A binder for this site on a bacterial MarR family EPS-associated transcriptional regulator has to reconcile two kinds of chemistry. Leucine, methionine and tyrosine side chains offer surface to bury, but they lie among charged residues and exposed loop backbone, which need polar partners once water is displaced.

The target sequence is: MSDSPAEIFHDPAPDPAHYALLKLIEANPDISQRELARQMGVSLGKANYCLKALMEKGFVKLENFRNSSNKLAYAYLLTPAGLEEKARVTLAFLRRKEREYETIKDEISRLRVEVQSLDAAREGDDLNAPCR

The starting binder, a nanobody, is: QVQLQQSGGGLVQAGGSLRLSCAASGRLFESNLVGWFRQAPGKEREFVGGIILNFDITTYADSVRGRFTISRDDAKATVYLQMNSLKPEDTAVYYCATAGPDTNVVSPDSDNIWGQGTQVTVSS

The two are predicted to dock like this:
């Protein structure tokens, strides 16, 4: 029951393609594989590979319509685990982006101060010339 | 663009077997879905069975479950319908169809690519 995958020591960064797939499926369960590939900006084979991987992990399942109403059709369904995974990865990406933003913001602030100090030093040199 | 070429069919006695073939003219079917439908005289075209190719998932109408089996040969871009234990009620023109490139549905009412049809006649 508690044999956690954390003991395997595999820590791959979240795959942006898998996350994009979860978002697209949540937004449009009836989306075709070709349209998924197009919106993800990947080949049809890559989209199919990602779909199979998410299904193997239990995050996505096919809702087979069983030819209901004289047709063959399917849709993708996020499982409860898939919804939890989407939420987890969304939050992780947001927190990472927030840290990156603060780092960049701090660097810009330091650069602005350096530029102002360079301007002030140049003006100060002119004002402090001994021969006045 | 893609054309579906059907083969097989014919006359068979009740209890007999036939295998229908549906071949794409190109190297691949246009979509992930291939369906088999049939139309008996005076009736609407009805779903028989189908396959979701990338996931190798098959499904069948209740009237044929256990008697019909769908298989494929990817090298030939061909899908087969093996029909066993045939009954006079199975007499119909059989059609294969694949979905258009932007859909995940095959039905008599959707924009499909259809094969030309194959007559299957089961005598009593």
């Amino acid at each position: 029951m508690s044999d956690s995958p954390a003991e395997i020591f595999h820590d791959p960064a979240p795959d942006p393609a898998h996350y994009a797939l979860l978002k697209l499926i949540e937004a449009n369960p009836d989306i075709s594989q070709r349209e998924l590939a197009r919106q993800m900006g990947v080949s049809l084979g890559k989209a199919n590979y990602c779909l199979k991987a998410l299904m193997e992990k239990g995050f996505v399942k096919l809702e087979n319509f069983r030819n209901s109403s004289n047709k063959l059709a399917y849709a993708y369904l996020l499982t409860p685990a898939g919804l939890e995974e989407k939420a987890r990865v969304t939050l992780a990406f947001l927190r990472r982006k927030e840290r990156e933003y603060e780092t960049i913001k701090d660097e810009i602030s330091r650069l602005r101060v350096e530029v102002q100090s360079l301007d002030a030093a140049r003006e100060g040199d002119d004002l402090n010339a001994p021969c006045r | 663009q893609v054309q579906l070429q059907q083969s097989g069919g014919g006359l068979v006695q009740a209890g007999g077997s036939l295998r229908l073939s549906c071949a794409a003219s190109g190297r691949l079917f246009e979509s992930n879905l291939v369906g088999w439908f049939r139309q008996a005289p005076g009736k609407e075209r009805e779903f028989v069975g189908g396959i979701i190719l990338n996931f190798d998932i098959t499904t069948y109408a209740d009237s044929v479950r256990g008697r019909f089996t769908i298989s494929r040969d990817d090298a030939k871009a061909t899908v087969y319908l093996q029909m066993n234990s045939l009954k006079p009620e199975d007499t119909a023109v059989y059609y294969c169809a694949t979905a258009g490139p932007d859909t995940n549905v095959v039905s008599p009412d959707s924009d499909n690519i259809w094969g030309q049809g194959t007559q299957v006649t089961v005598s009593s």

Every structure and binding effect described here is computed rather than measured. Numbering runs sequentially along each chain, without an antibody scheme. Each trial alters the template, the best design so far. Edited residues belong to the binder, and the partners they touch belong to the target.

Trial 1 combines Leu33Thr in CDR1 with Thr103Val, Val105Leu and Ser107His in CDR3. Leu33 rests on target Leu72 and Tyr74, Thr103 grazes Ser32, Val105 meets Ala73, and Ser107 meets Lys71. Predicted binding is greatly reduced, and no reliable complex emerges. Three edits face one continuous stretch of target, so they may jointly spoil the fit there.

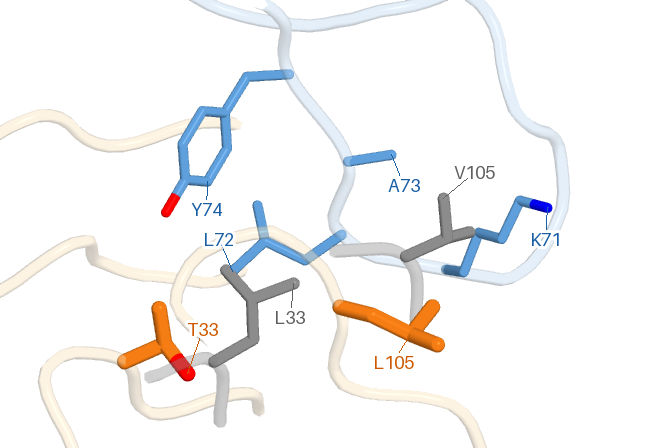
Val105Leu and Leu33Thr beside target Lys71 to Tyr74, with old side chains gray, new ones orange and target residues blue. In every panel, a dashed line is a polar contact in that particular model; the text follows the consensus of the predictions, so the two can differ.

Trial 2 pairs Gly50Ile in CDR2 with Thr103Gly, at positions that lightly touch target Leu72 and Ser32, respectively. Computed binding drops steeply, leaving the binder's placement uncertain. Isoleucine may crowd a space suited to glycine, or the new glycine may loosen CDR3.

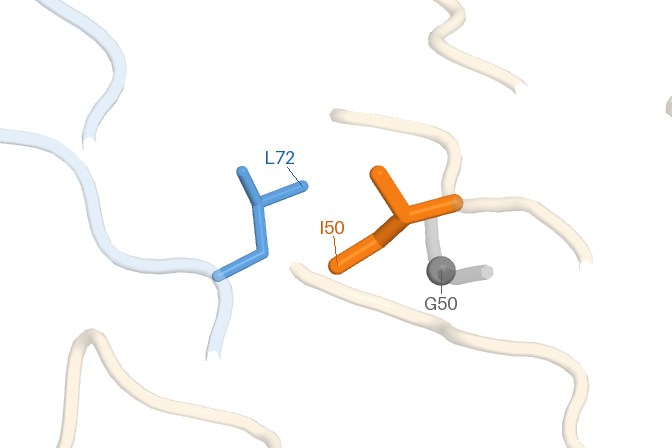
Gly50Ile beside target Leu72.

Trial 3 makes Asn32Asp and Ile57Arg. Asn32 hydrogen-bonds to target Tyr74, and Ile57, in CDR2, lies against Leu62. Predicted binding is essentially unchanged, so the template stays. The aspartate bonds to both Tyr74 and Gln33, while arginine keeps the Leu62 contact, probably through its hydrocarbon stem. Binder Glu30 gains a salt bridge to Arg34, but binder Val105 leaves Ala73, perhaps offsetting the gains.

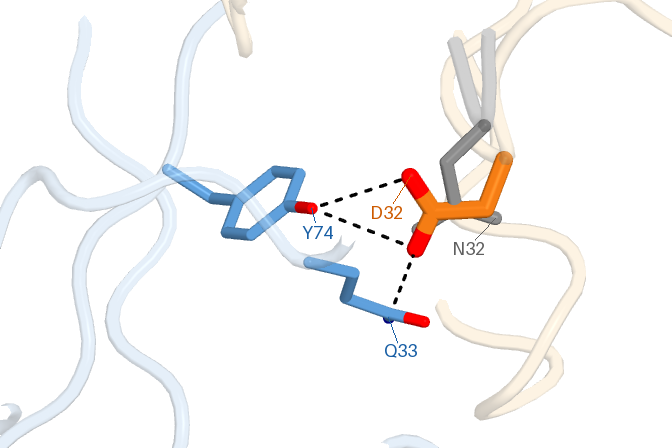
Asn32Asp with target Gln33 and Tyr74.

Trial 4 brings Asn54Ile, Ile57Arg, Asp102Thr and Val106Ile. Asn54 hydrogen-bonds to target Gln33 and Lys52 and touches Asn48, Ile57 meets Leu62, Asp102 sits near the like-charged Glu35, and Val106 pairs backbones with Leu72. The set is predicted to strengthen binding and becomes the template. Ile54 lies against Gln33, Asn48 and Lys52, Arg57 reaches Phe65 as well as Leu62, and Ile106 preserves the backbone pairing. Broader CDR2 packing and a neutral residue near Glu35 may both contribute in this setting.

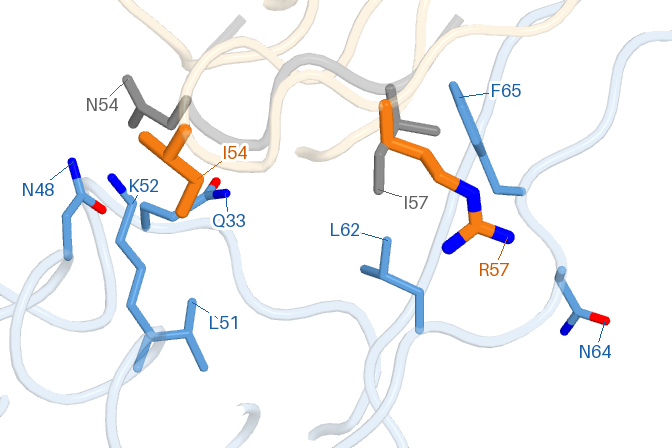
Asn54Ile and Ile57Arg among target Gln33, Asn48, Lys52, Leu62 and Phe65.

Trial 5 tests Ser31Gln and Phe55Met. Ser31 brushes target Arg34, while Phe55 nestles among Leu51, Met55, Leu62 and Tyr76. Computed binding goes down. Of those four partners, the binder's new methionine retains only target Met55, suggesting that a flexible chain covers this patch less well than the ring. Gln31 still only brushes Arg34.

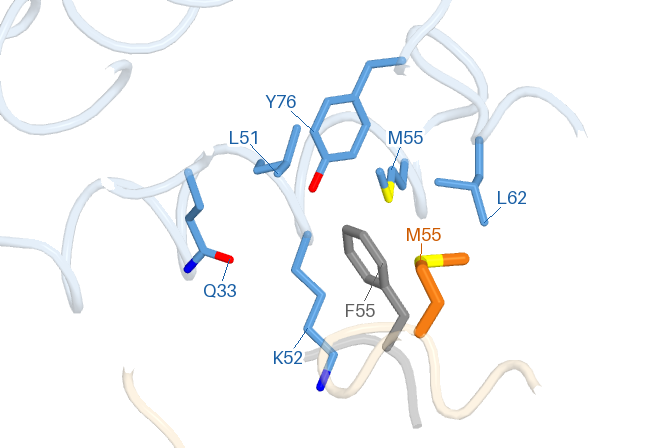
Phe55Met among target Leu51, Met55, Leu62 and Tyr76.

Trial 6 introduces Asn32Ser, Leu33Tyr, Ile54Arg and Thr102Asp. Asn32 and Thr102 make only glancing contacts, Leu33 covers target Leu72 and Tyr74, and Ile54 meets Gln33, Asn48 and Lys52. These edits are expected to reduce affinity sharply. Tyr33 keeps its partners and Asp102 forms a salt bridge with Arg34, but the serine has no steady contact and Arg54 retains only Asn48. Lost packing and a positive charge near target Lys52 are plausible costs.

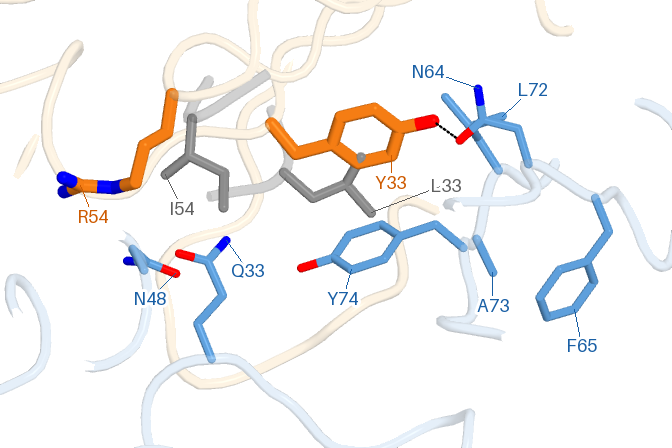
Leu33Tyr and Ile54Arg with target Gln33, Asn48, Leu72 and Tyr74.

Trial 7 makes Glu30Val, Arg57Lys, Thr102Tyr and Pro108Met. Glu30 skims target Arg34, Arg57 lies across Leu62 and Phe65, Thr102 grazes Ser32 and Glu35, and Pro108 rests on Asn70. Computed binding holds about level, and the edits are not kept. Lysine reproduces arginine's packing, Val30 and Tyr102 engage Arg34, and Met108 hardly reaches Asn70. Small gains and losses may cancel.

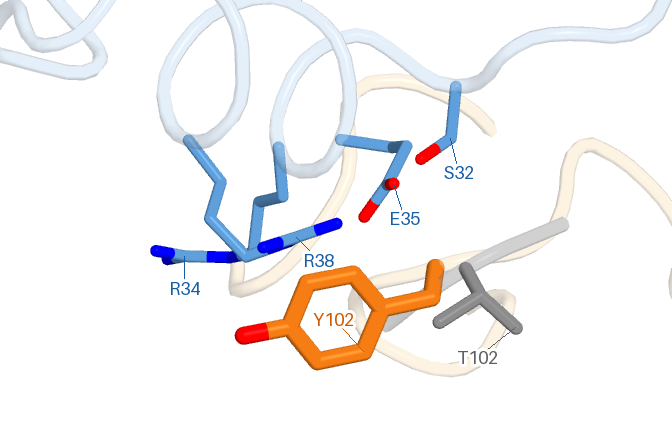
Thr102Tyr near target Ser32, Arg34, Glu35 and Arg38.

Trial 8 combines Phe29Tyr, Glu30Trp, Phe55Leu and Ile106Tyr. Phe29 has no steady partner and Glu30 skims target Arg34, whereas Phe55 occupies the patch around target Met55 and Ile106 pairs backbones with Leu72. Predicted binding falls severely, with no dependable arrangement to inspect. Added bulk in CDR1 or at the backbone pairing could be responsible, but the edits cannot be separated.

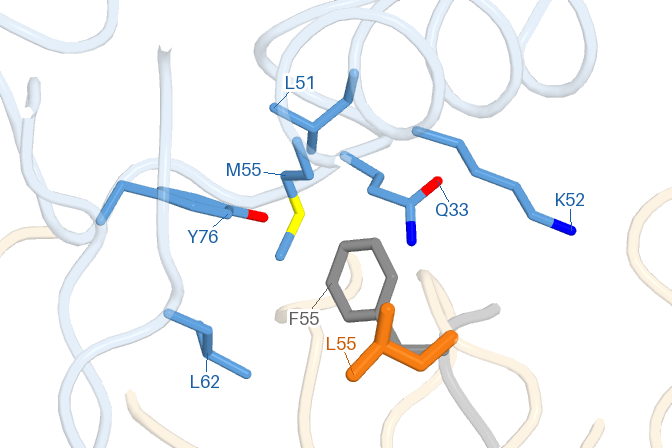
Phe55Leu among target Leu51, Met55, Leu62 and Tyr76.

Trial 9 applies Glu30Arg, Thr58Tyr, Thr103Asn and Asn104Trp. The first three positions touch the target lightly, but Asn104 hydrogen-bonds to target Ile31 and Tyr74 and sits against Ser32. The combination is predicted to weaken binding greatly, and no trustworthy complex results. Tryptophan probably cannot reproduce the compact amide's bonding network.

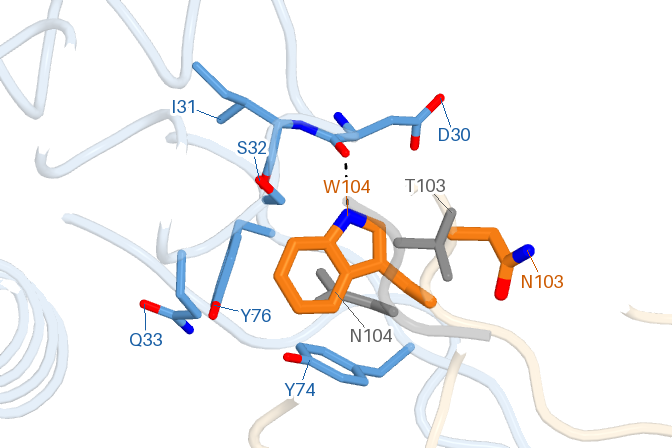
Asn104Trp and Thr103Asn near target Asp30, Ile31, Ser32 and Tyr74.

Trial 10 makes Glu30Asn, Val34Ile, Gly35Glu and Ile52Asn. Glu30 skims target Arg34, Val34 and Gly35 graze Leu72, and Ile52 presses against Leu62, Phe65 and Tyr74. Computed binding goes far down, and the binder cannot be placed with confidence. Putting an amide and an acid against this largely nonpolar surface likely strips them of water without compensation.

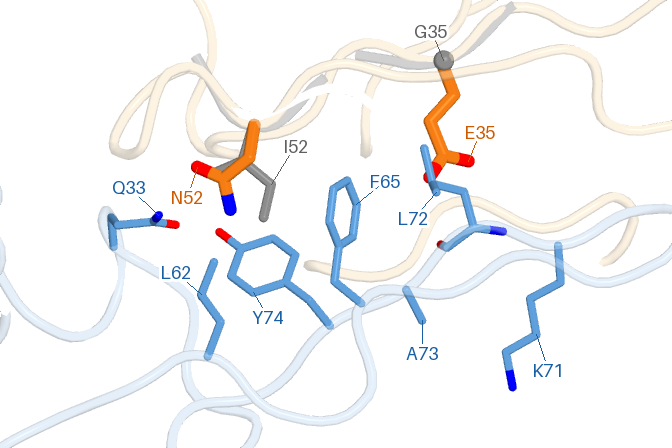
Ile52Asn and Gly35Glu, laid onto the template's pose, near target Leu62, Phe65, Leu72 and Tyr74.

Trial 11 brings Leu28Phe, Asn32Asp, Leu33Ala and Pro101Glu. Leu28 has no steady partner, Asn32 grazes target Gln33, Leu33 covers Leu72 and Tyr74, and Pro101 makes a backbone hydrogen bond to Ser32. Predicted binding is improved, and all four edits enter the template. Phe28 lies on Leu44, Gly45 and Asn48, Asp32 forms a salt bridge with Arg34, Ala33 keeps Tyr74, and Glu101 adds a backbone bond to Arg34. The new CDR1 contacts plausibly help, although Asn32Asp brought no net gain alongside Ile57Arg in trial 3.

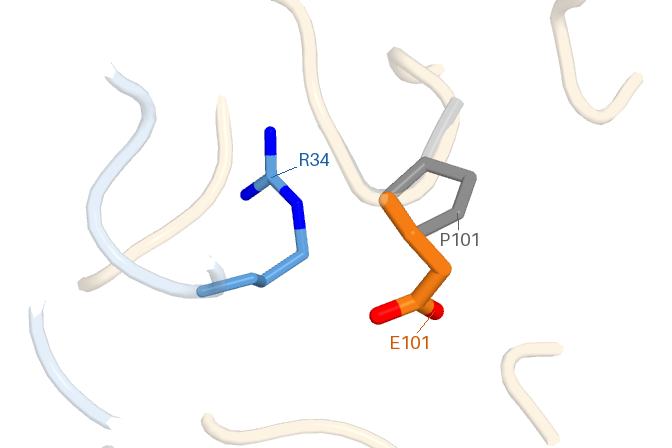
Pro101Glu beside target Arg34.

Trial 12 tests Ala33Gly, Phe55Leu, Gly100Asp and Thr102Tyr. Ala33 touches target Tyr74, Phe55 now meets Met55 and Leu62, Gly100 bonds through its backbone to Arg34, and Thr102 has only glancing contacts. Expected affinity is about the same, so the template stands. Gly33 and Tyr102 make backbone bonds to Tyr74 and Ser32, respectively, while Asp100 loses contact. Leu55 keeps both partners, which suggests that leucine alone does not explain trial 8.

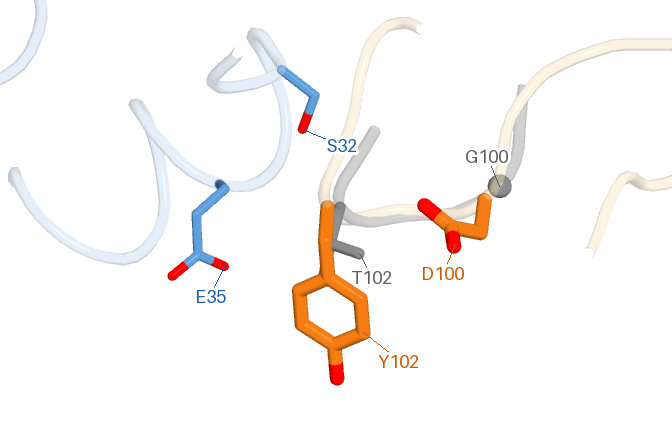
Thr102Tyr and Gly100Asp near target Ser32 and Glu35.

Trial 13 alters CDR2 with Ile51Val, Ile54Val, Phe55Tyr and Thr59Arg. Ile51 and Thr59 graze target Leu72, Ile54 lies on Leu51, Lys52 and Met55, and Phe55 meets Met55 and Leu62. The set is expected to reduce affinity. Val54 trades Leu51 for Gln33, and Tyr55 loses Leu62. Poorer nonpolar packing may outweigh the new bonds from Arg59 to the backbone of Ser68 and Lys71.

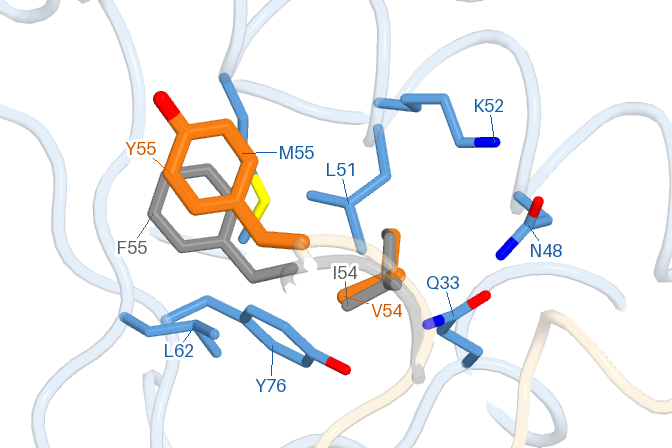
Ile54Val and Phe55Tyr among target Gln33, Leu51, Lys52, Met55 and Leu62.

Trial 14 combines Arg27Leu, Ile52His, Thr103Pro and Pro108Ala. Arg27 touches target Leu44 and the like-charged Arg34, Ile52 sits among Leu62, Leu72 and Tyr74, Thr103 bonds through its backbone to Arg34, and Pro108 rests on Asn70. Predicted binding is reduced. The binder shifts: His52 bonds to Tyr76 but leaves Leu72, Leu27 disengages, and Pro103 lacks the Arg34 bond. Binder Phe28 also loses Gly45 and Asn48, so the cost may be spread across the interface.

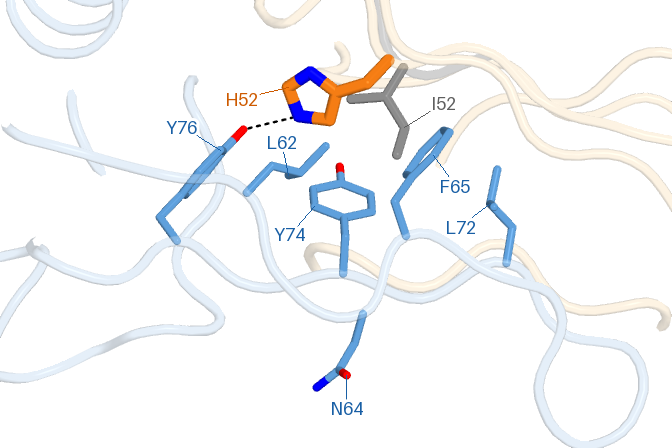
Ile52His among target Leu62, Phe65, Leu72, Tyr74 and Tyr76.

Trial 15 pairs Ile52Phe with Thr102Asn. Ile52 contacts target Leu62, Leu72 and Tyr74, while Thr102 brushes Asp30, Ser32 and Glu35. Computed binding falls sharply. Phe52 keeps all three partners and adds Asn64, and Asn102 still brushes Glu35, so the local contacts do not explain the loss. Binder Arg27 leaves Arg34 and Leu44, hinting that the larger ring may disturb the fit elsewhere.

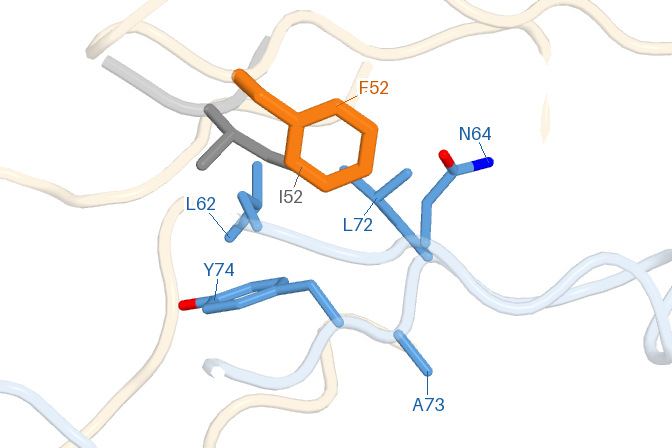
Ile52Phe among target Leu62, Asn64, Leu72 and Tyr74.

Trial 16 makes Ile54Gly, Arg57Ser, Ile106Asn and Ser107Phe. Ile54 covers target Leu51, Lys52 and Met55, Arg57 meets Leu62, Ile106 pairs backbones with Leu72, and Ser107 touches Lys71. The edits are predicted to weaken binding greatly. Gly54 and Ser57 scarcely reach the target, and the binder shifts, with Phe107 taking over the Leu72 pairing. Lost CDR2 packing and a slipped CDR3 alignment are both likely costs.

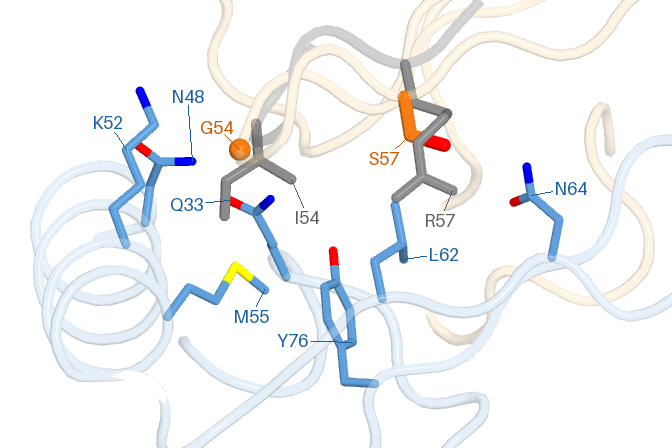
Ile54Gly and Arg57Ser near target Lys52, Met55, Leu62 and Asn64.

Trial 17 pairs Phe55Trp with Thr102Asp. Phe55 lies on target Met55 and Leu62, and Thr102 brushes Asp30, Ser32 and Glu35. Computed binding goes up, and both edits join the template. Trp55 spans Met55 and Glu56, while Asp102 forms a salt bridge with Arg38 despite lying near Glu35. Either edit could supply the gain. Given trials 4 and 6, the value of this aspartate probably depends on its surroundings.

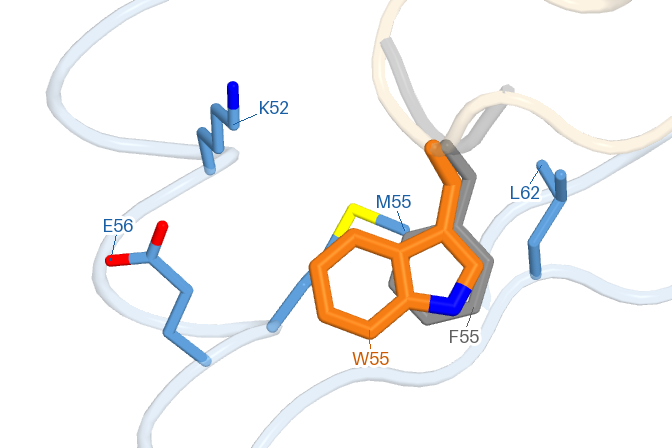
Phe55Trp with target Lys52, Met55, Glu56 and Leu62.

The best design overall is the one from trial 17, with a confidently modelled interface and predicted binding far above the start. It carries Leu28Phe, Asn32Asp, Leu33Ala, Asn54Ile, Phe55Trp, Ile57Arg, Pro101Glu and Val106Ile, with position 102 back at its original aspartate.

Its sequence is: QVQLQQSGGGLVQAGGSLRLSCAASGRFFESDAVGWFRQAPGKEREFVGGIILIWDRTTYADSVRGRFTISRDDAKATVYLQMNSLKPEDTAVYYCATAGEDTNVISPDSDNIWGQGTQVTVSS

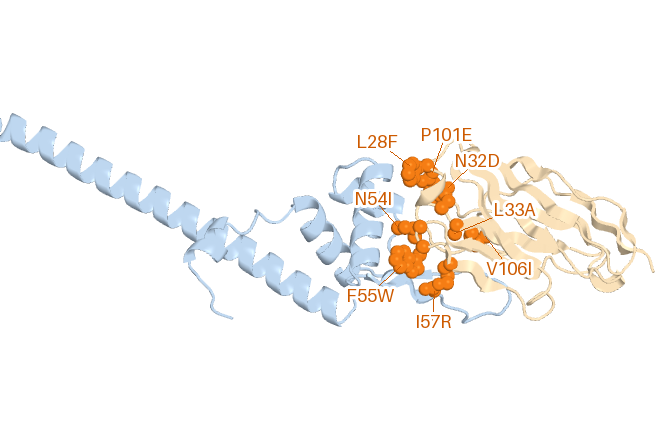
The whole final complex, with the target pale blue, the binder pale orange and side chains that differ from the start as orange spheres.

Because edits came in groups, the preferences at single positions remain inferences. The predictions favor a nonpolar CDR2 on the binder: isoleucine at 52 against target Leu62, Leu72 and Tyr74, isoleucine at 54 and tryptophan, phenylalanine or leucine at 55 around target Met55, and enough hydrocarbon at 57 to reach Leu62. In CDR1 they favor phenylalanine at 28 on the target's Leu44 helix, an acid at 32 facing Arg34, and room for a small residue at 33. In CDR3 they favor keeping Asn104 and its hydrogen bonds, with valine or isoleucine at 106 pairing backbones with target Leu72, while framework Arg45 and Phe47 hold target Asn70. Binder position 102 is more permissive, and an acid seems to suit it when target Arg38 is within reach. The predictions argue against polar or aromatic replacements at binder position 52, smaller or charged ones at 54, methionine or tyrosine at 55, replacing Thr103, and added bulk at 35, 50, 104 or 107.